The target is a DUF4440 domain-containing protein from Rhodobacterales. Its binding site combines a helical face, neighbouring strands and the loops around them.

Target sequence: MIDRPEEMPAAFRAAWMERDASMLASLFAEDADFVNVVGLWWRRRGQIEASHAYGFDRIFANSTLRVGRTRVRRLGDDVAVVHVRFTLEGQRGPDAAELGIRRTVMTFVMSRRDRGWLCVAAQNTDIHERAETMAARSEGLTPTDYREN

Starting minibinder, 94 residues: MLEVEIRLKGKPPVVLELEDAQVTNLPDQVIVTGTDPKKEAQTAVQIYLKDGPVVLYQQFDDEDPPKVEVFGRKEIEEVIIRRDGKVIRTLKNK

Folding the sequences together gives this model.
């Protein structure tokens, strides 16, 4: 359990770099919510752990995660909202080919507990370079930049 | 109701009927997310473009590990996505 809410990005990265899904999940409350970049919604620490174990085994085995710009907003003494930019490199495709650089913004809602802080809700959002929005088309959502052409 | 049909070479197709579903088109993949009401599972179908597999991911509400099934490029004839019976996307392998 971390001592300060602003430590969450570094702690998350540390667990990621160790490929330790149990360590990563320990940063979260037992009933925490985690919404990933495609909207999958894990509703328990156990699901957060199991899904990251899958990810560390298949997708992120050789990846690196870098902590970028971070902002902490305190809501009194017992709640903090942490935003962080992550840069992920070395993600593997399903054919073991290395993919490019992936950037996200992650939000962590942190709650004070007797022995430190736990994350109670997290949401990860892909940064789509050169996209202004997601356009809803008959074929589905497509990253779109109305400012080009 | 969104339907994903994964047509396989020499095998029956895998058909998924998903509620609250979204199709997301990215440069390297097409992702379908939704809820499988028969199994009560959050479902993602990741269709990797350019010689990639199809990955079927299901997270059941009362379980911690997801169920993951991977269909290799050589197994797949095509993936058809329908919304309310109408084909909105066809993804063919070569």
């Amino acid at each position: 359990m971390i001592d300060r809410p602003e430590e969450m990005p570094a702690a998350f990265r540390a667990a990621w770099m160790e490929r330790d899904a149990s360590m990563l999940a320990s940063l979260f409350a037992e009933d925490a919510d985690f919404v990933n970049v495609v909207g999958l919604w894990w509703r328990r620490r156990g699901q957060i752990e199991a899904s990251h174990a899958y990810g560390f085994d298949r997708i992120f085995a050789n990846s690196t995660l870098r902590v970028g710009r971070t902002r902490v907003r305190r809501l009194g003494d017992d709640v903090a909202v942490v935003h962080v930019r992550f840069t992920l490199e070395g993600q593997r495709g399903p054919d073991a080919a290395e993919l490019g650089i992936r950037r996200t913004v992650m939000t962590f809602v942190m709650s004070r507990r007797d022995r430190g802080w736990l994350c109670v809700a997290a949401q990860n959002t892909d940064i789509h370079e050169r996209a202004e929005t997601m356009a809803a088309r008959s074929e589905g959502l497509t990253p779109t930049d109305y400012r080009e052409n | 109701m969104l339907e994903v049909e994964i047509r396989l070479k020499g095998k029956p197709p895998v058909v998924l009927e998903l509620e609250d579903a979204q199709v997301t088109n990215l440069p390297d993949q097409v992702i379908v997310t939704g809820t499988d009401p028969k199994k009560e599972a959050q479902t993602a179908v990741q269709i990797y473009l350019k010689d990639g597999p199809v990955v079927l991911y299901q997270q059941f509400d009362d379980e911690d590990p997801p169920k993951v099934e991977v269909f290799g490029r050589k197994e797949i004839e095509e993936v058809i996505i329908r919304r309310d019976g109408k084909v909105i996307r066809t993804l063919k392998n070569k």

All structures and binding outcomes here come from computation, and none is measured. Each trial makes swaps in the reference, meaning the best binder so far, and is compared with it.

Trial 1 introduces Val23Ile/Gln42Glu/Pro53Val/Val68Leu, and predicted affinity is severely compromised. In the reference, binder Val23 pairs its backbone with target Leu141, Gln42 hydrogen-bonds to the backbone of target Trp41, and Pro53 and Val68 rest on target Pro94 and Tyr54. The variant cannot be placed reliably, so no single swap can be blamed.

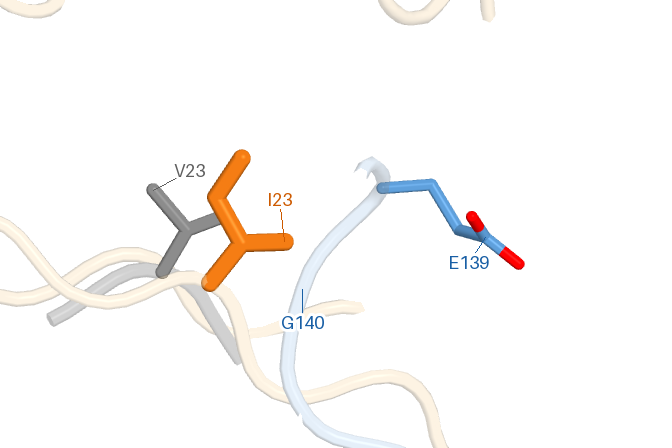
Val23Ile near target Glu139 and Gly140, with the old side chain gray, the new one orange and target residues blue. In every panel, a dashed line is a polar contact in that particular model; the description keeps to bonds found in a majority of the models.

Trial 2 puts Tyr48Trp/Asp62Arg on the target: probable impairment of binding. The larger ring at binder strand position 48 keeps target Pro94 and reaches Leu99. However, Arg62 brings a positive loop charge close to target Arg43, and binder Tyr57 loses target Leu40 and Trp42. Repulsion in this pose may outweigh the added ring contact.

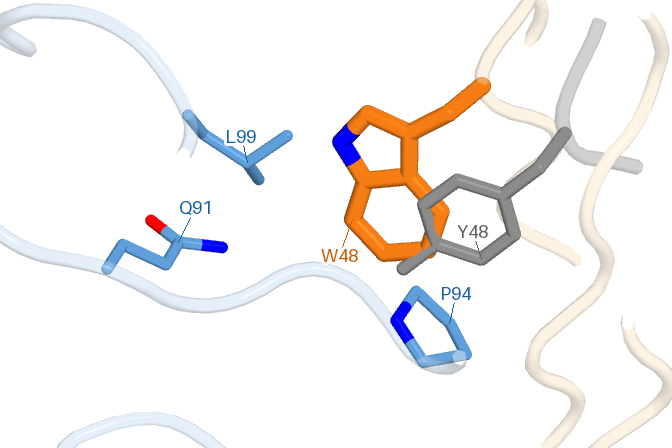
Tyr48Trp with target Gln91, Pro94 and Leu99.

In trial 3, modelled binding after Thr24Lys/Pro53Tyr moves sharply downward. Both new side chains find partners, Lys24 on target Leu141 and Tyr53 on target Gly93 and Pro94. Yet binder Asn25 loses a hydrogen bond to target Leu141, Tyr48 leaves target Pro94, and Glu63 releases target Gln47. The bulkier residues may unsettle the existing fit.

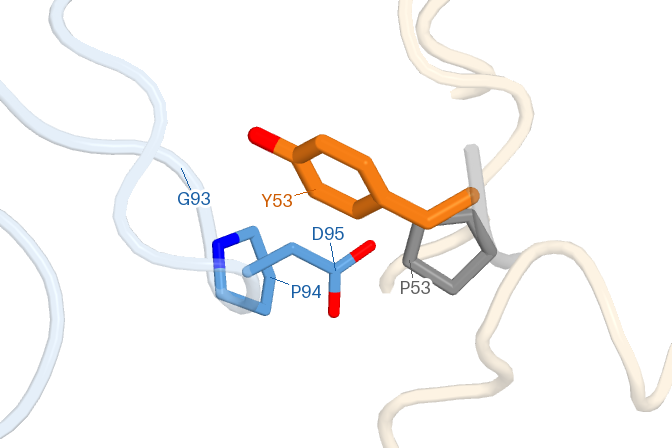
Pro53Tyr with target Gly93, Pro94 and Asp95.

In trial 4, Gln22Lys/Glu63Arg gives a predicted affinity that is roughly conserved. Lys22 only grazes target Leu141, where glutamine sat firmly, and loop position 63 gives up its backbone bond to target Gln47. The binder shifts, leaving target Pro94 but gaining contacts at Val38 and Arg102, which may compensate. The reference stays.

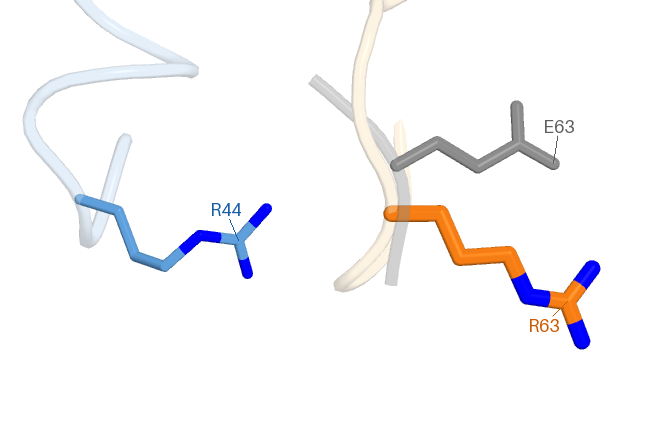
Glu63Arg with target Arg44.

Trial 5 sets Tyr48Asp/Asp64Leu against the target: probable severe impairment. A small acid replaces the binder ring lying on target Pro94, and a hydrophobic side chain replaces the loop acid beside target Gly46. Both could be chemical mismatches, but no dependable arrangement emerges to show which matters.

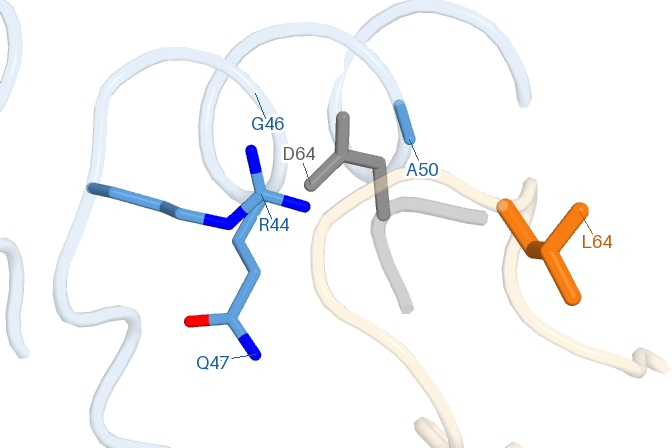
Asp64Leu with target Arg44, Gly46, Gln47 and Ala50.

In trial 6, computed binding after Val68Leu/Arg89Phe drops steeply, and the binder's placement becomes uncertain. Strand residue Val68 had touched target Tyr54, and Arg89 had lain against target Glu139. Phenylalanine cannot complement that acid. Val68Leu also features in trial 1, suggesting that leucine fits poorly, though it is never tested alone.

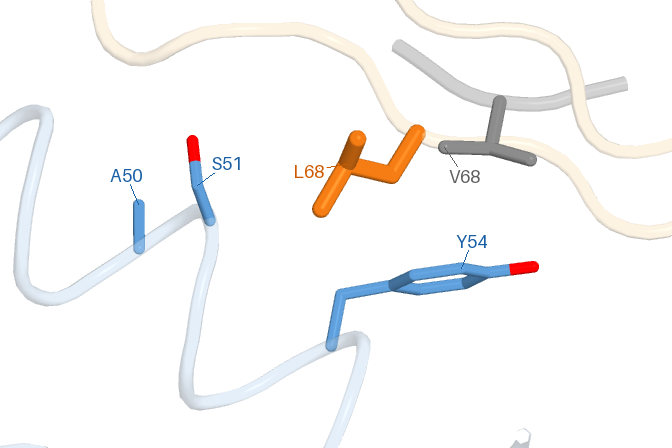
Val68Leu with target Ala50, Ser51 and Tyr54.

In trial 7, Tyr48Trp/Val70Ile gives an improved predicted affinity and becomes the reference. Binder Trp48 again spans target Pro94 and Leu99, while strand position 70 only brushes target Arg58 with either side chain. The broader nonpolar contact of tryptophan is the likelier cause, which would point to Asp62Arg as the problem in trial 2.

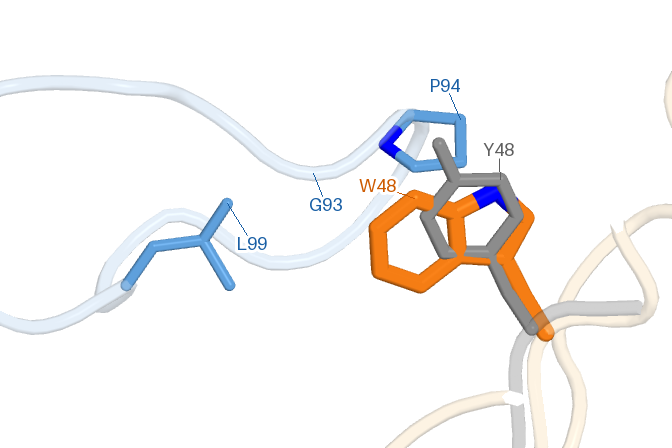
Tyr48Trp with target Gly93, Pro94 and Leu99.

Trial 8 tries Gly52Arg/Asp61Gln/Pro66Ile/Arg83Thr on the target: probable major impairment, with no reliable complex. Binder Asp61 had formed a salt bridge with target Arg43, which neutral glutamine cannot keep. Pro66 had rested on target Ala50, Arg83 had bonded to the backbone of target Ser138, and Gly52 had skimmed target Asp95. Lost charge pairing and altered loop shape are both plausible causes.

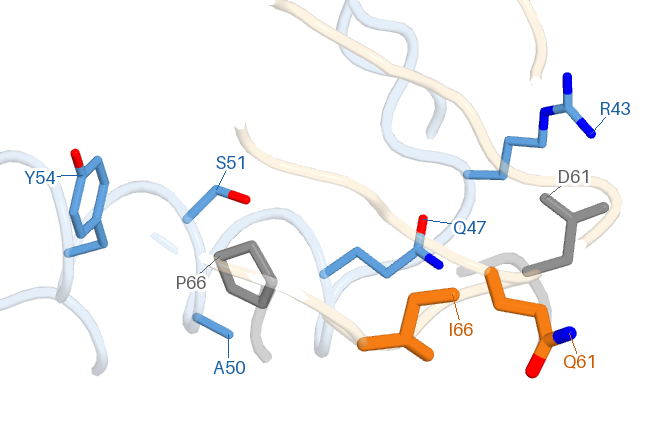
Asp61Gln and Pro66Ile, laid onto the earlier design's pose, with target Arg43, Gln47, Ala50, Ser51 and Tyr54.

In trial 9, modelled binding after Gln42Asp/Arg89Tyr moves neither up nor down appreciably. Binder strand position 42 trades its contacts with target Trp41 for a salt bridge to Arg43. Tyr89 lets go of target Glu139, while binder Thr24 settles onto target Leu141. Gains and losses seem to cancel, and the reference is kept.

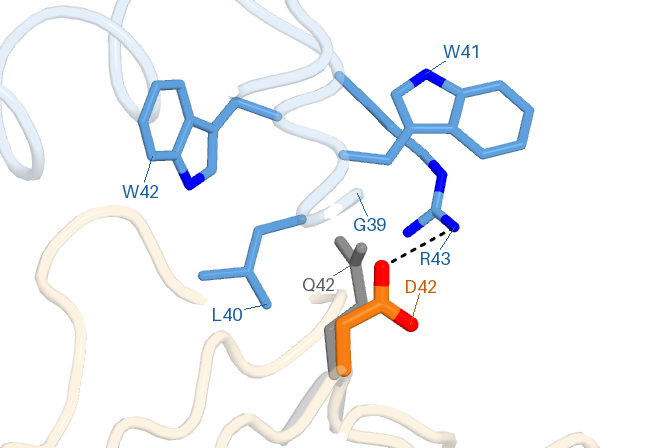
Gln42Asp with target Gly39, Leu40, Trp41, Trp42 and Arg43.

In trial 10, Gln22Met/Tyr57Gly leaves predicted affinity badly compromised and the binding position unresolved. Binder Gln22 had touched target Leu141. Tyr57, on a strand, had lain against target Leu40 and Tyr54 while hydrogen-bonding to Trp42 and Ser51. Glycine removes that whole side chain and tends to destabilize strands, making it the stronger suspect.

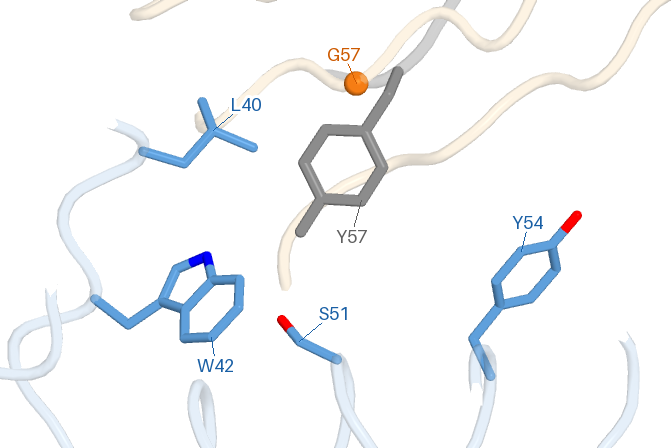
Tyr57Gly with target Leu40, Trp42, Ser51 and Tyr54.

Trial 11 places Val23Tyr/Asp61Gly on the target: probable severe impairment. A large ring replaces the compact binder valine beside target Gly140, and the acid that paired with target Arg43 disappears, as in trial 8. Crowding or the missing salt bridge could be responsible, but the modelled complex is too uncertain to say.

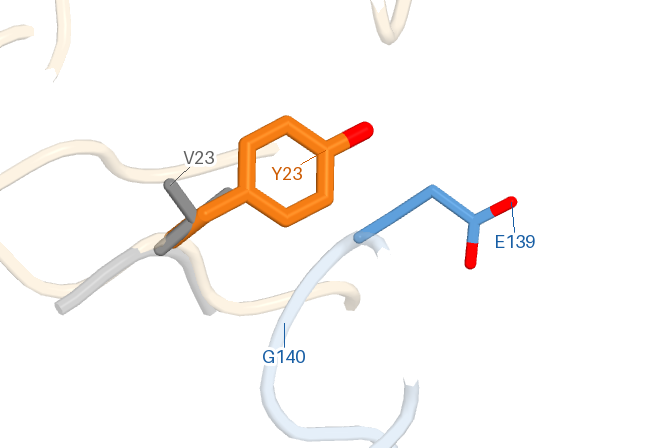
Val23Tyr with target Glu139 and Gly140.

In trial 12, computed binding after Ile31Met/Gln42Trp/Thr43Trp/Asp64Tyr falls far below the reference, and no trustworthy docking remains. Binder Ile31 had touched target Val38, Gln42 had engaged target Trp41, and Asp64 had paired with target Arg44, while Thr43 had no lasting partner. The large aromatics may crowd the interface, and tyrosine cannot preserve the salt bridge.

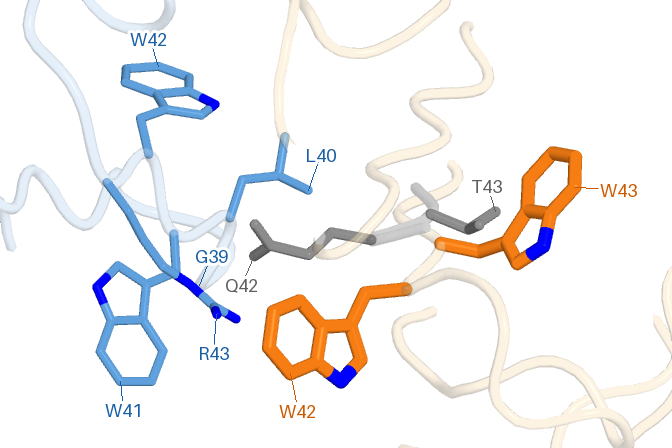
Gln42Trp and Thr43Trp with target Gly39, Leu40, Trp41, Trp42 and Arg43.

In trial 13, Thr24Ile/Tyr57Val gives a heavily compromised predicted affinity. Binder Ile24 sits more firmly on target Leu141, but Val57 holds none of tyrosine's contacts. Nearby, binder Gln59, Phe60 and Asp61 lose contacts with target Trp42, Gln47 and Arg44, respectively, and new salt bridges elsewhere do not compensate. Valine suits strands, so the missing ring and hydroxyl probably matter more than strand stability.

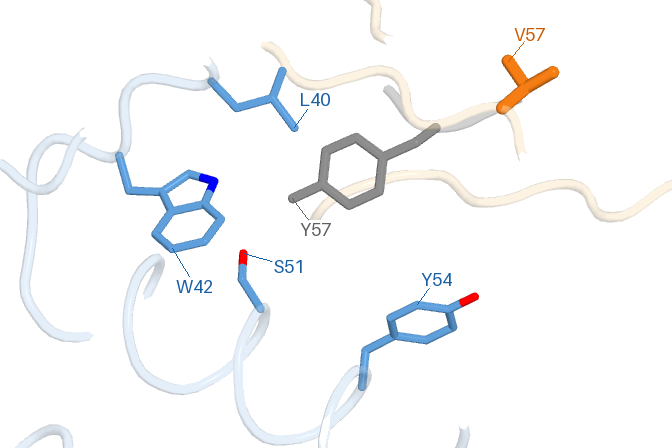
Tyr57Val with target Leu40, Trp42, Ser51 and Tyr54.

Trial 14 brings Gln22Met/Tyr57Ser to the target: probable major impairment, without a well-defined complex. Serine retains a hydroxyl but is presumably too short to reach target Trp42 and Ser51, and has no ring for Leu40 and Tyr54. Gln22Met again confounds the result, although every small replacement for binder Tyr57 accompanies a large predicted loss.

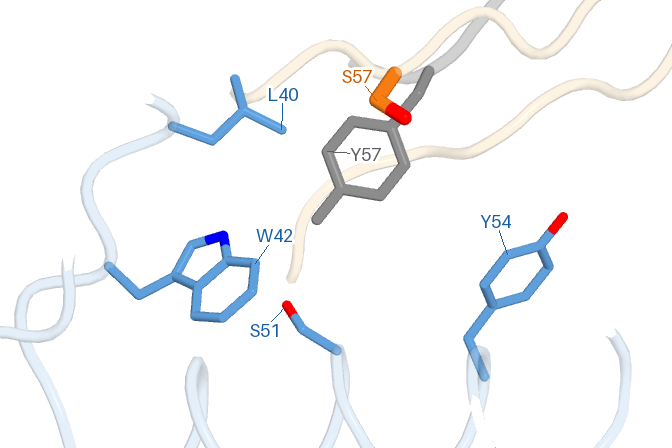
Tyr57Ser with target Leu40, Trp42, Ser51 and Tyr54.

In trial 15, modelled binding after Leu26Phe/Ala44Val moves upward, and both swaps enter the reference. Binder Phe26 keeps target Pro143 and adds His128, while Val44 offers more nonpolar surface to target Leu40. Binder Thr24 gains target Leu141, though Trp48 slips off target Leu99. Modest enlargement of these strand residues plausibly tightens the fit, with the credit undivided.

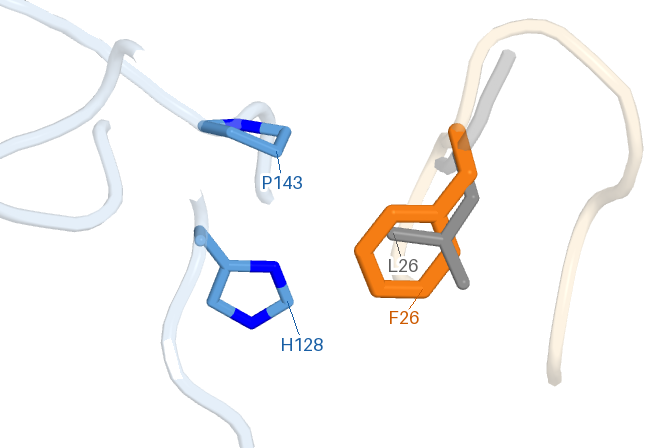
Leu26Phe with target His128 and Pro143.

In trial 16, Asp62Arg/Pro65Lys/Ile70Glu/Ile76Ala gives an improved predicted affinity, and all are carried forward. Binder Glu70 turns simple contact with target Arg58 into a salt bridge, the most evident gain, and Lys65 leans more firmly on target Ala50. Ala76 stays off the interface, and binder Tyr57 loses its bond to target Trp42. Arg62 only grazes target Arg44, without the close approach to Arg43 seen in trial 2, so its effect seems to depend on context.

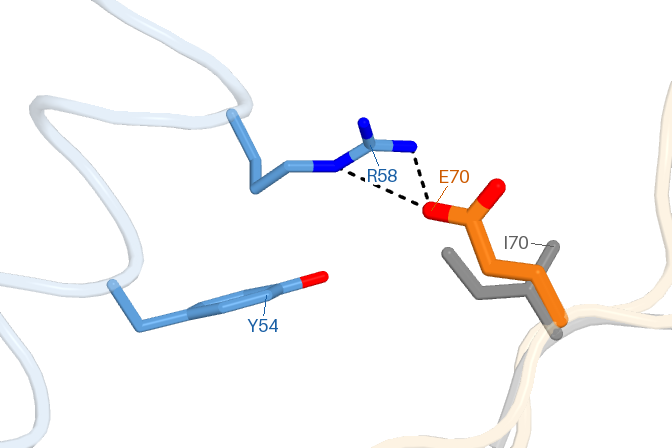
Ile70Glu with target Tyr54 and Arg58.

Trial 17 tests Gln42Ser/Gln59Ile/Glu63Ser/Asp64Pro on the target: probable severe impairment, with no convincing bound arrangement. Binder Gln42 had bonded to target Trp41, Gln59 to target Ser51, Glu63 through its backbone to target Arg44 and Gln47, and Asp64 by charge to Arg44. Together the swaps likely dismantle this polar network, and proline may also distort the loop.

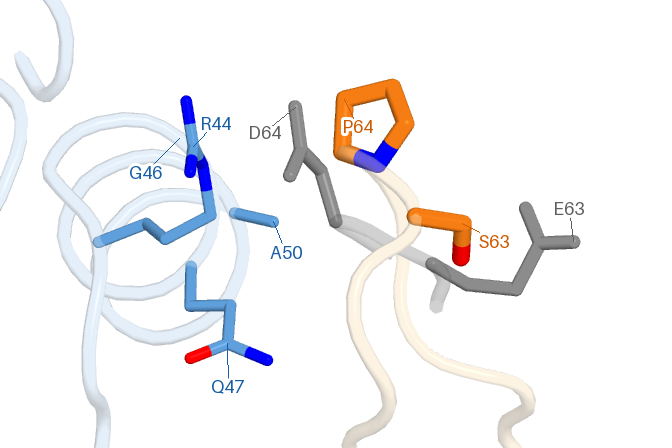
Asp64Pro and Glu63Ser with target Arg44, Gly46, Gln47 and Ala50.

In trial 18, computed binding after Val23Tyr/Phe26Ile/Gly52Asn/Pro66Ile moves sharply downward. Binder Tyr23 keeps the backbone pairing and adds target Glu139, but Asn25 loses a bond to target Leu141 and Arg89 leaves Glu139. Ile26 no longer reaches target His128, Asn52 drifts from target Pro94, and Ile66 moves from target Ala50 to Tyr54. Disturbance along the paired strand may outweigh the contacts regained at target Leu99 and Trp42.

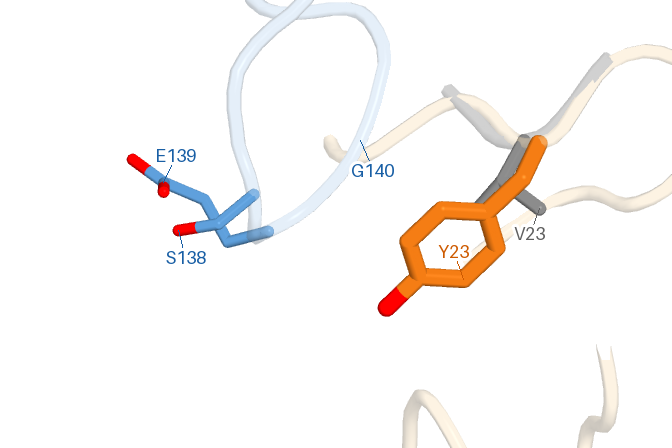
Val23Tyr with target Ser138, Glu139 and Gly140.

The best design comes from trial 16 and carries Leu26Phe/Ala44Val/Tyr48Trp/Asp62Arg/Pro65Lys/Ile70Glu/Ile76Ala. It is predicted to bind far better than the start, with a confidently modelled interface.

Final sequence: MLEVEIRLKGKPPVVLELEDAQVTNFPDQVIVTGTDPKKEAQTVVQIWLKDGPVVLYQQFDREDKPKVEEFGRKEAEEVIIRRDGKVIRTLKNK

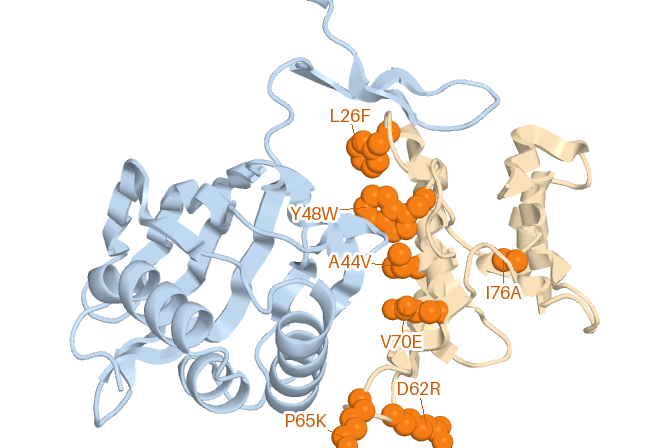
The final complex, with the target pale blue, the binder pale orange and side chains that differ from the start as orange spheres.

The predictions favor a binder strand that pairs with target Leu141 through Val23 and Asn25, with position 23 kept compact. They favor aromatics at three binder positions: Tyr57 against target Leu40, Tyr54 and Ser51, Trp48 on target Pro94, and Phe26 on target His128 and Pro143. Valines suit binder positions 44 and 68, facing target Leu40 and Tyr54.

On the polar side, the predictions favor acids facing the target's arginines: binder Asp61 for Arg43, Asp64 for Arg44 and Glu70 for Arg58. Binder Gln59 supplies a hydrogen bond to target Ser51, and position 42 appears to accept glutamine or aspartate. They disfavor shrinking binder Tyr57, removing the acids at 61 and 64, and adding rings at 23, 42 or 53, though each of these lessons rests on swaps made in combination.